# Side-chain substitutions in a helical minibinder against a DUF4411 family protein

The target was a protein of the DUF4411 family.

Target sequence: MAKKIYCIDTSALIAAWYERYKPNRFPKLWDQLDQLVTDGRLVSSTLVLRECNKQRSEELHGWLKPREAMFISPDEAVQLQVDHIVNTYTGLVSAGKQKFQADPFVIALAKVNSYTVITEETGIGSLGKIPGVCNHMKVECINLMQLIDEEDWVLG

Starting binder, 63 residues: SQEARDRATVERVVELVYEARRTGDYSPAVAALRELPRTSDELLDRVFQRAGKDAVAVFARAV

Modelled complex:
Amino acid sequence: MAKKIYCIDTSALIAAWYERYKPNRFPKLWDQLDQLVTDGRLVSSTLVLRECNKQRSEELHGWLKPREAMFISPDEAVQLQVDHIVNTYTGLVSAGKQKFQADPFVIALAKVNSYTVITEETGIGSLGKIPGVCNHMKVECINLMQLIDEEDWVLG
Amino acid sequence: SQEARDRATVERVVELVYEARRTGDYSPAVAALRELPRTSDELLDRVFQRAGKDAVAVFARAV
């Protein structure tokens, strides 16, 4: 009976907007995502908003800006979970990376609140990737096609 | 020069990050992160490049 709340990562937002579910081809997907945001059922970390604003961001930023309330700052419980994740899954936060990455914050937010992670990353067997870390931490992790199935959306 | 000031800023923040992780007192590092200029995404990225997971942990408390 309780409906799932989803926590979406940067890869899913970027891939959906610019590659796989472009709004001019899949406007119904974006209407449904907007409905999830309105219902409080689609959230993410403020660190994902930061990443999206740094990348290819002009058109996606226009969709995200009115919906900034969906992005949640880490509270104390999430902060402690980030600490655990970065210490335990060191491949997720690789030394020498040129940019900050929001991945630990997405997983932490989902773990603390029992949200389902949405990502387009692959690699359920890799502790350097969101699906692998989620699997190891027992955090449900799906992609956009699985979201469509979970919500029984008909987009066409 | 601006680059010399930027290097000094990054070095200072990295030092505070490591001290926060050693001592458990995050307040100086959090304050320093919050004081970075509005155009500071490059400086923040340099802090993360230098301090890695320790900077991520400190930053979680700054946002």
């Amino acid at each position: 009976m309780a409906k799932k709340i989803y926590c979406i990562d940067t890869s899913a937002l970027i891939a959906a907007w610019y590659e796989r579910y472009k709004p001019n081809r899949f406007p119904k997907l974006w209407d449904q995502l907007d409905q999830l945001v309105t219902d409080g059922r689609l959230v993410s970390s403020t660190l994902v908003l930061r990443e999206c604003n740094k990348q290819r961001s002009e058109e996606l930023h226009g969709w995200l800006k009115p919906r900034e309330a969906m992005f949640i700052s880490p509270d104390e419980a999430v902060q402690l979970q980030v600490d655990h994740i970065v210490n335990t899954y060191t491949g997720l936060v690789s030394a020498g990376k040129q940019k900050f990455q929001a991945d630990p914050f997405v997983i932490a937010l989902a773990k603390v609140n029992s949200y389902t992670v949405i990502t387009e990353e692959t690699g359920i067997g890799s502790l350097g990737k969101i699906p692998g870390v989620c699997n190891h931490m027992k955090v449900e992790c799906i992609n956009l096609m699985q979201l469509i199935d979970e919500e029984d959306w008909v987009l066409g | 020069s601006q680059e010399a000031r930027d290097r000094a800023t990054v070095e200072r923040v990295v030092e505070l990050v490591y001290e926060a992780r050693r001592t458990g007192d995050y307040s100086p590092a959090v304050a320093a992160l919050r004081e970075l200029p509005r155009t500071s995404d490059e400086l923040l990225d340099r802090v993360f490049q230098r301090a890695g997971k320790d900077a991520v942990a400190v930053f979680a408390r700054a946002v």

The site on the target was largely helical. It combined hydrophobic side chains (Leu47, Val82, Val86, Val93, Phe105) with charged ones (Arg50, Lys54, Asp83) and the amides of Gln79 and Asn87, while loops contributed Pro74, Gln98 and Gln101. The binder faced it mainly with helices 3 and 4.

All structures and effects on binding described here were computed, not measured. Each trial altered the incumbent, the best design up to that point, and was compared with it.

## Trial 1: P37I

Carrying P37I in helix 2, the binder was predicted to bind more strongly and became the incumbent. Pro37 had made no consistent contact, and Ile37 only grazed target Arg50. Elsewhere, binder Asp41 and Phe59 gained packing against target Lys54 and Phe105, respectively, while binder Asp45 lost its salt bridge to Arg50. Proline lacks the amide hydrogen used in helical hydrogen bonds, so the benefit may have come through the backbone.

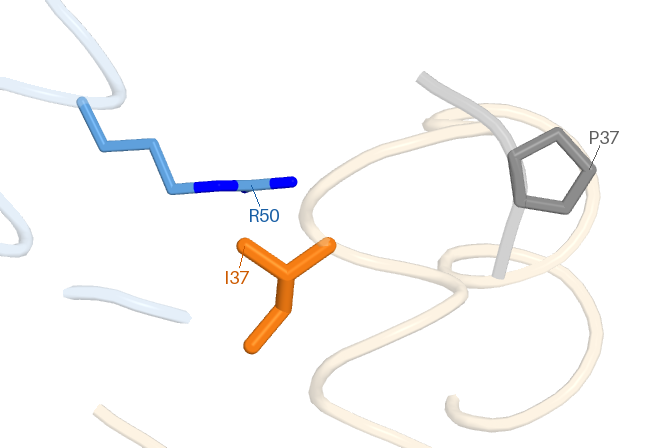
P37I near target Arg50, with the old binder superposed on the new pose, the old side chain gray, the new one orange and the target residue blue. Throughout, dashed lines are the polar contacts of just the one model drawn; a bond that most other predictions lack is treated as absent in the text.

## Trial 2: A60L

The A60L variant was predicted to bind far worse and was dropped. Ala60, in helix 4, had nestled against target Gln79, Val82 and Phe105; with leucine, the binder could not be placed reliably. A space suited to a methyl group probably could not admit the larger side chain.

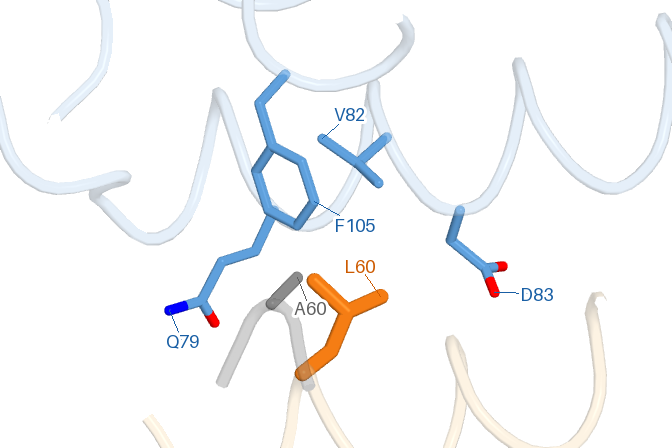
A60L with target Gln79, Val82, Asp83 and Phe105.

## Trial 3: K53R

Once K53R was introduced into helix 4, modelled binding became neither tighter nor weaker, and the incumbent stood. Lys53 lay against target Val86 and hydrogen-bonded to Asn87. Arginine gave up that bond but reached target Thr90 and Val93 as well as Val86, apparently an even exchange.

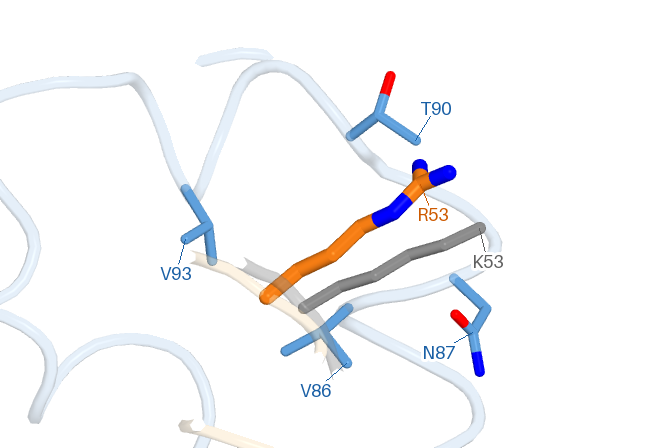
K53R with target Val86, Asn87, Thr90 and Val93.

## Trial 4: I37E

With I37E, the binder was expected to perform much like the incumbent, so isoleucine stayed. Glutamate also merely brushed target Arg50, despite its complementary charge, and binder Phe59 lost its packing with target Phe105. That such unlike residues served equally suggested that removing proline had mattered more than the choice of replacement.

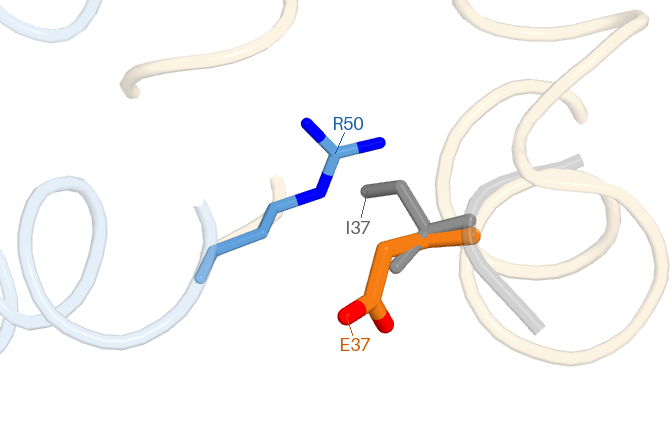
I37E beside target Arg50.

## Trial 5: F59W

The F59W variant, altered in helix 4, brought no predicted gain or loss and was set aside. Tryptophan retained contact with target Leu47 and Phe105 and added Arg50. Binder Asp45 regained its bridge to Arg50, but binder Asp41 and Phe48 lost packing with target Lys54 and Phe100. These shifts may have cancelled out.

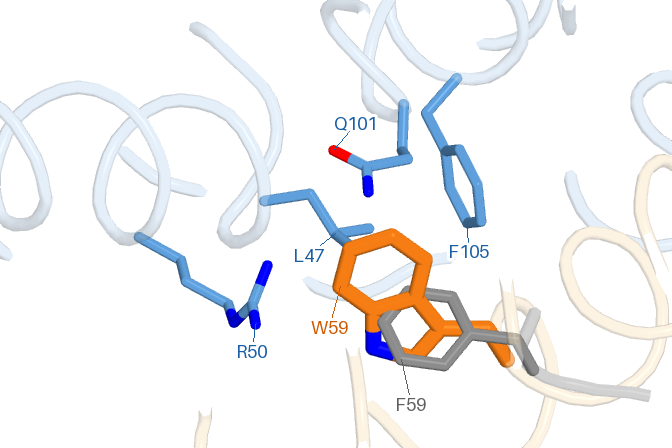
F59W with target Leu47, Arg50, Gln101 and Phe105.

## Trial 6: R61S

Once R61S entered helix 4, predicted binding weakened, and arginine was retained. Arg61 had skimmed target Gln79, Leu80 and Asp83, whereas serine skimmed only Gln79. Such light contacts explained little, although attraction to the negative Asp83 could have helped without close packing.

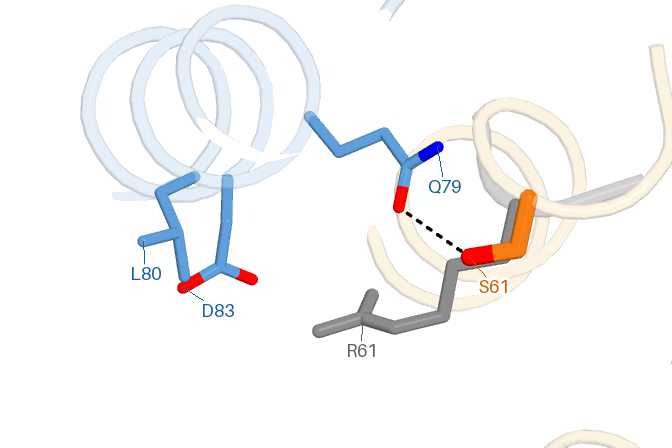
R61S with target Gln79, Leu80 and Asp83.

## Trial 7: F48L and F59L

Carrying F48L in helix 3 and F59L in helix 4, the binder was predicted to bind far more strongly and became the incumbent. Position 48 shifted from target Phe100 to Gln101, while Leu59 preserved the contacts with target Leu47 and Phe105. Target Arg50 gained packing from binder Leu44 and a salt bridge from Asp45, though binder Asp41 no longer rested against target Lys54. Smaller hydrophobic side chains may have let the helices seat better, but neither substitution could be credited alone.

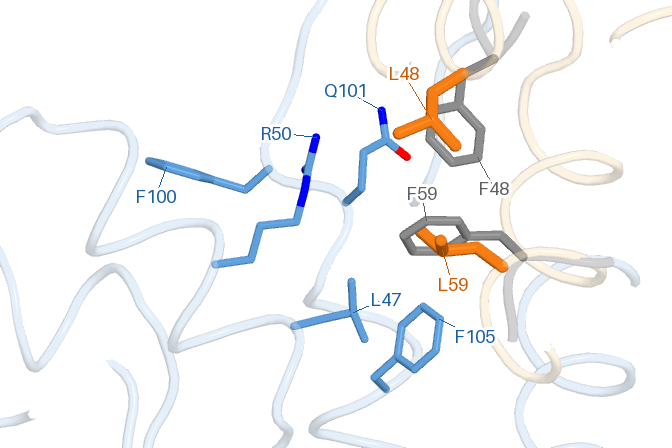
F48L and F59L with target Leu47, Arg50, Phe100, Gln101 and Phe105.

## Trial 8: L48R and K53L

The variant combining L48R and K53L was discarded, its computed binding being far worse. Leu48 had met target Gln101, and Lys53 had engaged target Val86 and Asn87, but the variant had no dependable bound arrangement. A new positive charge facing a partly basic surface, or the loss of lysine's hydrogen bond, could have been responsible.

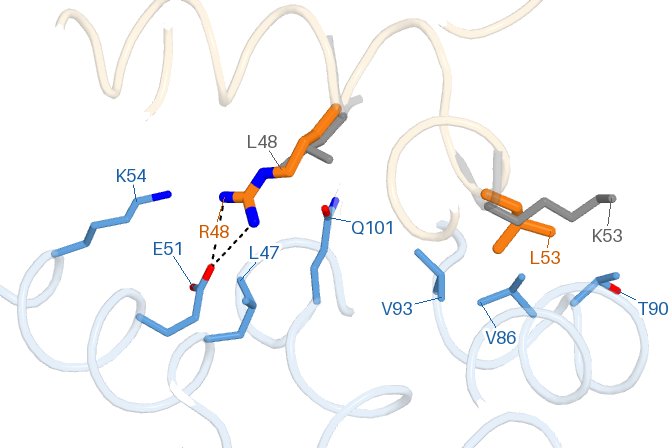
L48R and K53L with target residues including Lys54, Val86 and Gln101.

## Trial 9: Q49E

Introducing Q49E into helix 3 left predicted affinity about the same, and glutamine stayed. Gln49 had contacted target Gly96 and Gln98, with a main-chain hydrogen bond to Gly96. Glutamate kept only the packing against Gly96, suggesting that the other loop contacts contributed little.

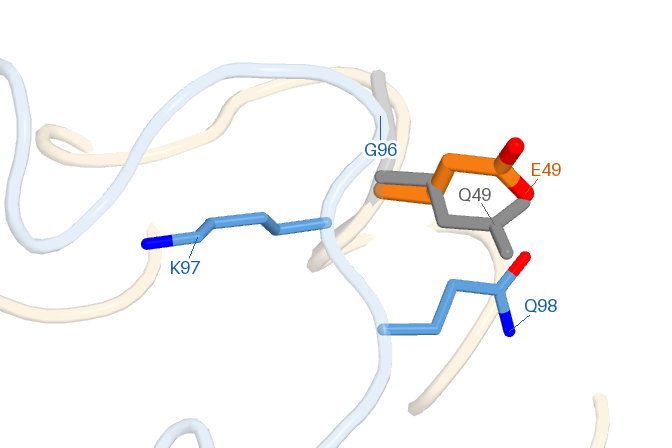
Q49E with target Gly96, Lys97 and Gln98.

## Trial 10: R21G

With R21G in helix 1, the binder was expected to match the incumbent, which remained in place. Glycine abolished the salt bridge to target Asp83 and supplied no lasting contact instead. Surface ion pairs often yield little net energy, because both partners must give up interactions with water.

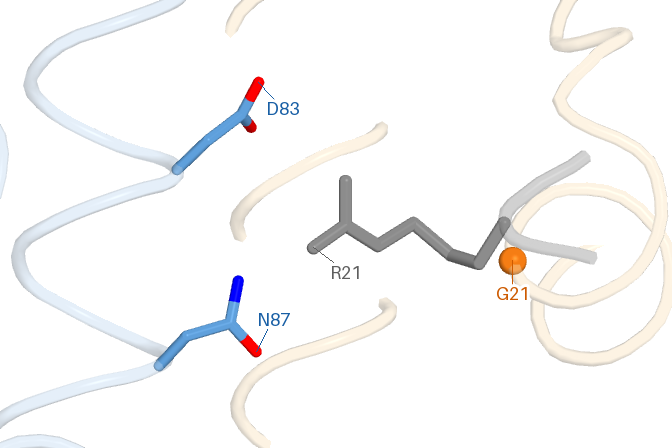
R21G with target Asp83 and Asn87.

## Trial 11: R21W

The R21W variant was modelled as a far poorer binder and was rejected. Tryptophan replaced the salt bridge with a glancing contact to target Asp83. Since glycine had lost the same bridge harmlessly, the bulky indole was the likelier cause, although the contacts did not reveal how.

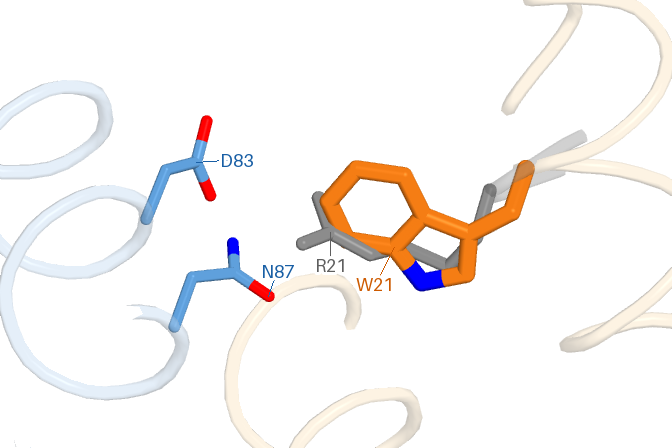
R21W with target Asp83 and Asn87.

## Trial 12: A57V

Once A57V was introduced into helix 4, predicted binding tightened, making this variant the incumbent. Alanine had scarcely reached target Asp83, whereas valine sat against it. The added methyl groups plausibly filled spare room, outweighing the loss of binder Val56's packing with target Val86 and of a salt bridge from binder Arg61 to Asp83.

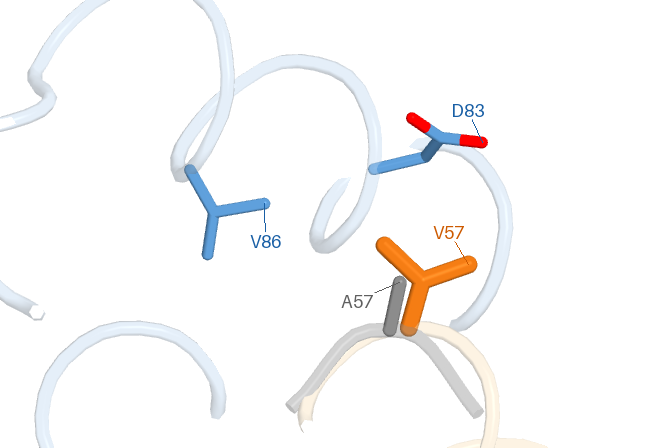
A57V with target Asp83 and Val86.

## Trial 13: V63R

Carrying V63R at its C-terminus, the binder was predicted to be far weaker, so valine was kept. Both residues lay against target Leu47 and Pro74, and the contacts alone did not explain the decline. Holding a charged group against this nonpolar patch may have been costly.

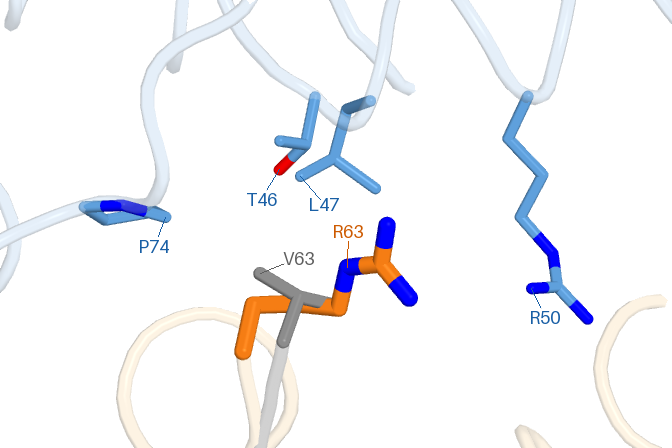
V63R with target Thr46, Leu47, Arg50 and Pro74.

## Trial 14: L48W and K53F

The variant with L48W and K53F was computed to bind far worse and was dropped. Leu48, by then only grazing target Arg50, gave way to a tryptophan contacting target Val93, Lys99 and Phe100. Phe53 covered target Val86, Thr90 and Val93 but lacked the hydrogen bond to Asn87. Despite further packing gained elsewhere, binder Asp45 lost its bridge to target Arg50, and binder Leu59 and Ala60 parted from target Leu47 and Val82. The large rings may together have levered the helices out of position.

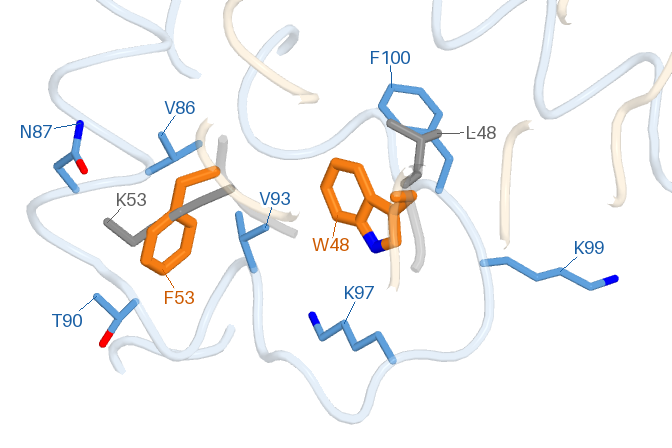
L48W and K53F with target residues including Val86, Asn87, Val93 and Phe100.

## Trial 15: D45M and Q49I

Once D45M and Q49I were placed in helix 3, modelled binding became weaker, and neither was carried forward. Asp45 had bridged target Arg50 and Lys54; methionine only brushed target Lys97. Position 49 moved from target Gln98 to Gly96. Losing the carboxylate was the likely cost, even though binder Asp41 picked up a bridge to Lys54, but neither substitution was tested alone.

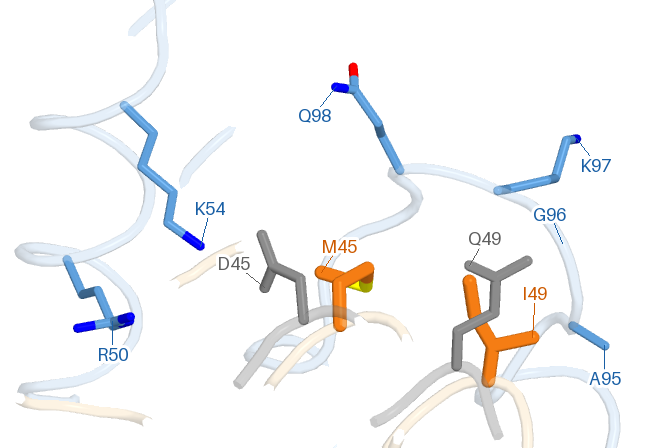
D45M and Q49I with target Arg50, Lys54 and Ala95 through Gln98.

## Trial 16: S1D

With S1D at its N-terminus, the binder was predicted to bind about as well as the incumbent, and serine stayed. Neither residue engaged the target, and renewed packing of binder Val56 against target Val86 brought no evident benefit.

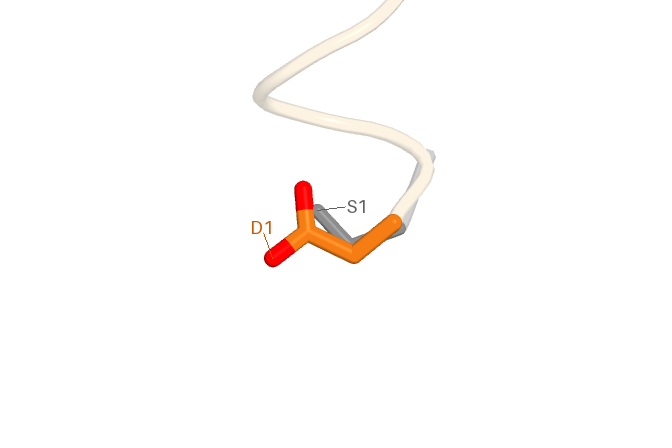
S1D, with no target residue near enough to be drawn.

## The resulting design

The best design carried P37I, F48L, A57V and F59L. It had a confidently modelled interface and was predicted to bind far better than the starting binder.

Final sequence: SQEARDRATVERVVELVYEARRTGDYSPAVAALRELIRTSDELLDRVLQRAGKDAVVVLARAV

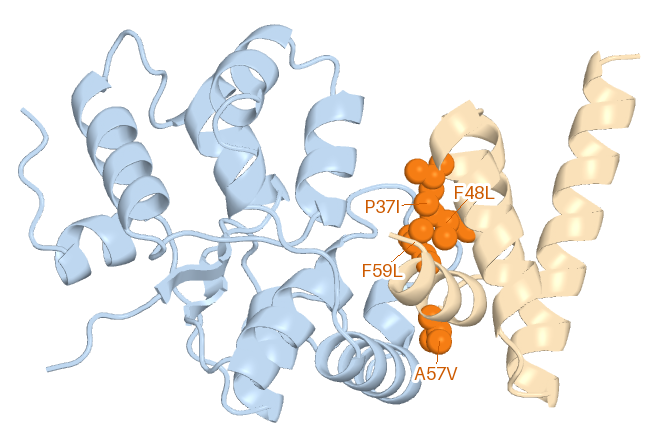
The final complex, with the target pale blue, the binder pale orange and the side chains that differ from the start as orange spheres.

## What the target asked of a binder

The predictions favored compact hydrophobic side chains along helix 4 and its tail. Binder Val56 met target Val93 and Phe105, Val57 met target Asp83, Leu59 met target Leu47 and Phe105, and Val63 met target Leu47 and Pro74. Size preferences were local: position 57 gained from growing to valine, whereas position 60, against target Gln79, Val82 and Phe105, strongly favored alanine over leucine. At positions 48 and 59, a pair of leucines was preferred to a pair of phenylalanines.

Around this core, the favored design kept binder Asp41 and Asp45 opposite the target's basic Arg50 and Lys54, a long basic residue at position 53 beside target Val86, and arginine at position 61. The salt bridge from binder Arg21 appeared dispensable.

The predictions argued against proline at binder position 37, tryptophan at 21, serine at 61 and arginine at 63. They also disfavored, as pairs, Arg48 with Leu53, Trp48 with Phe53, and Met45 with Ile49.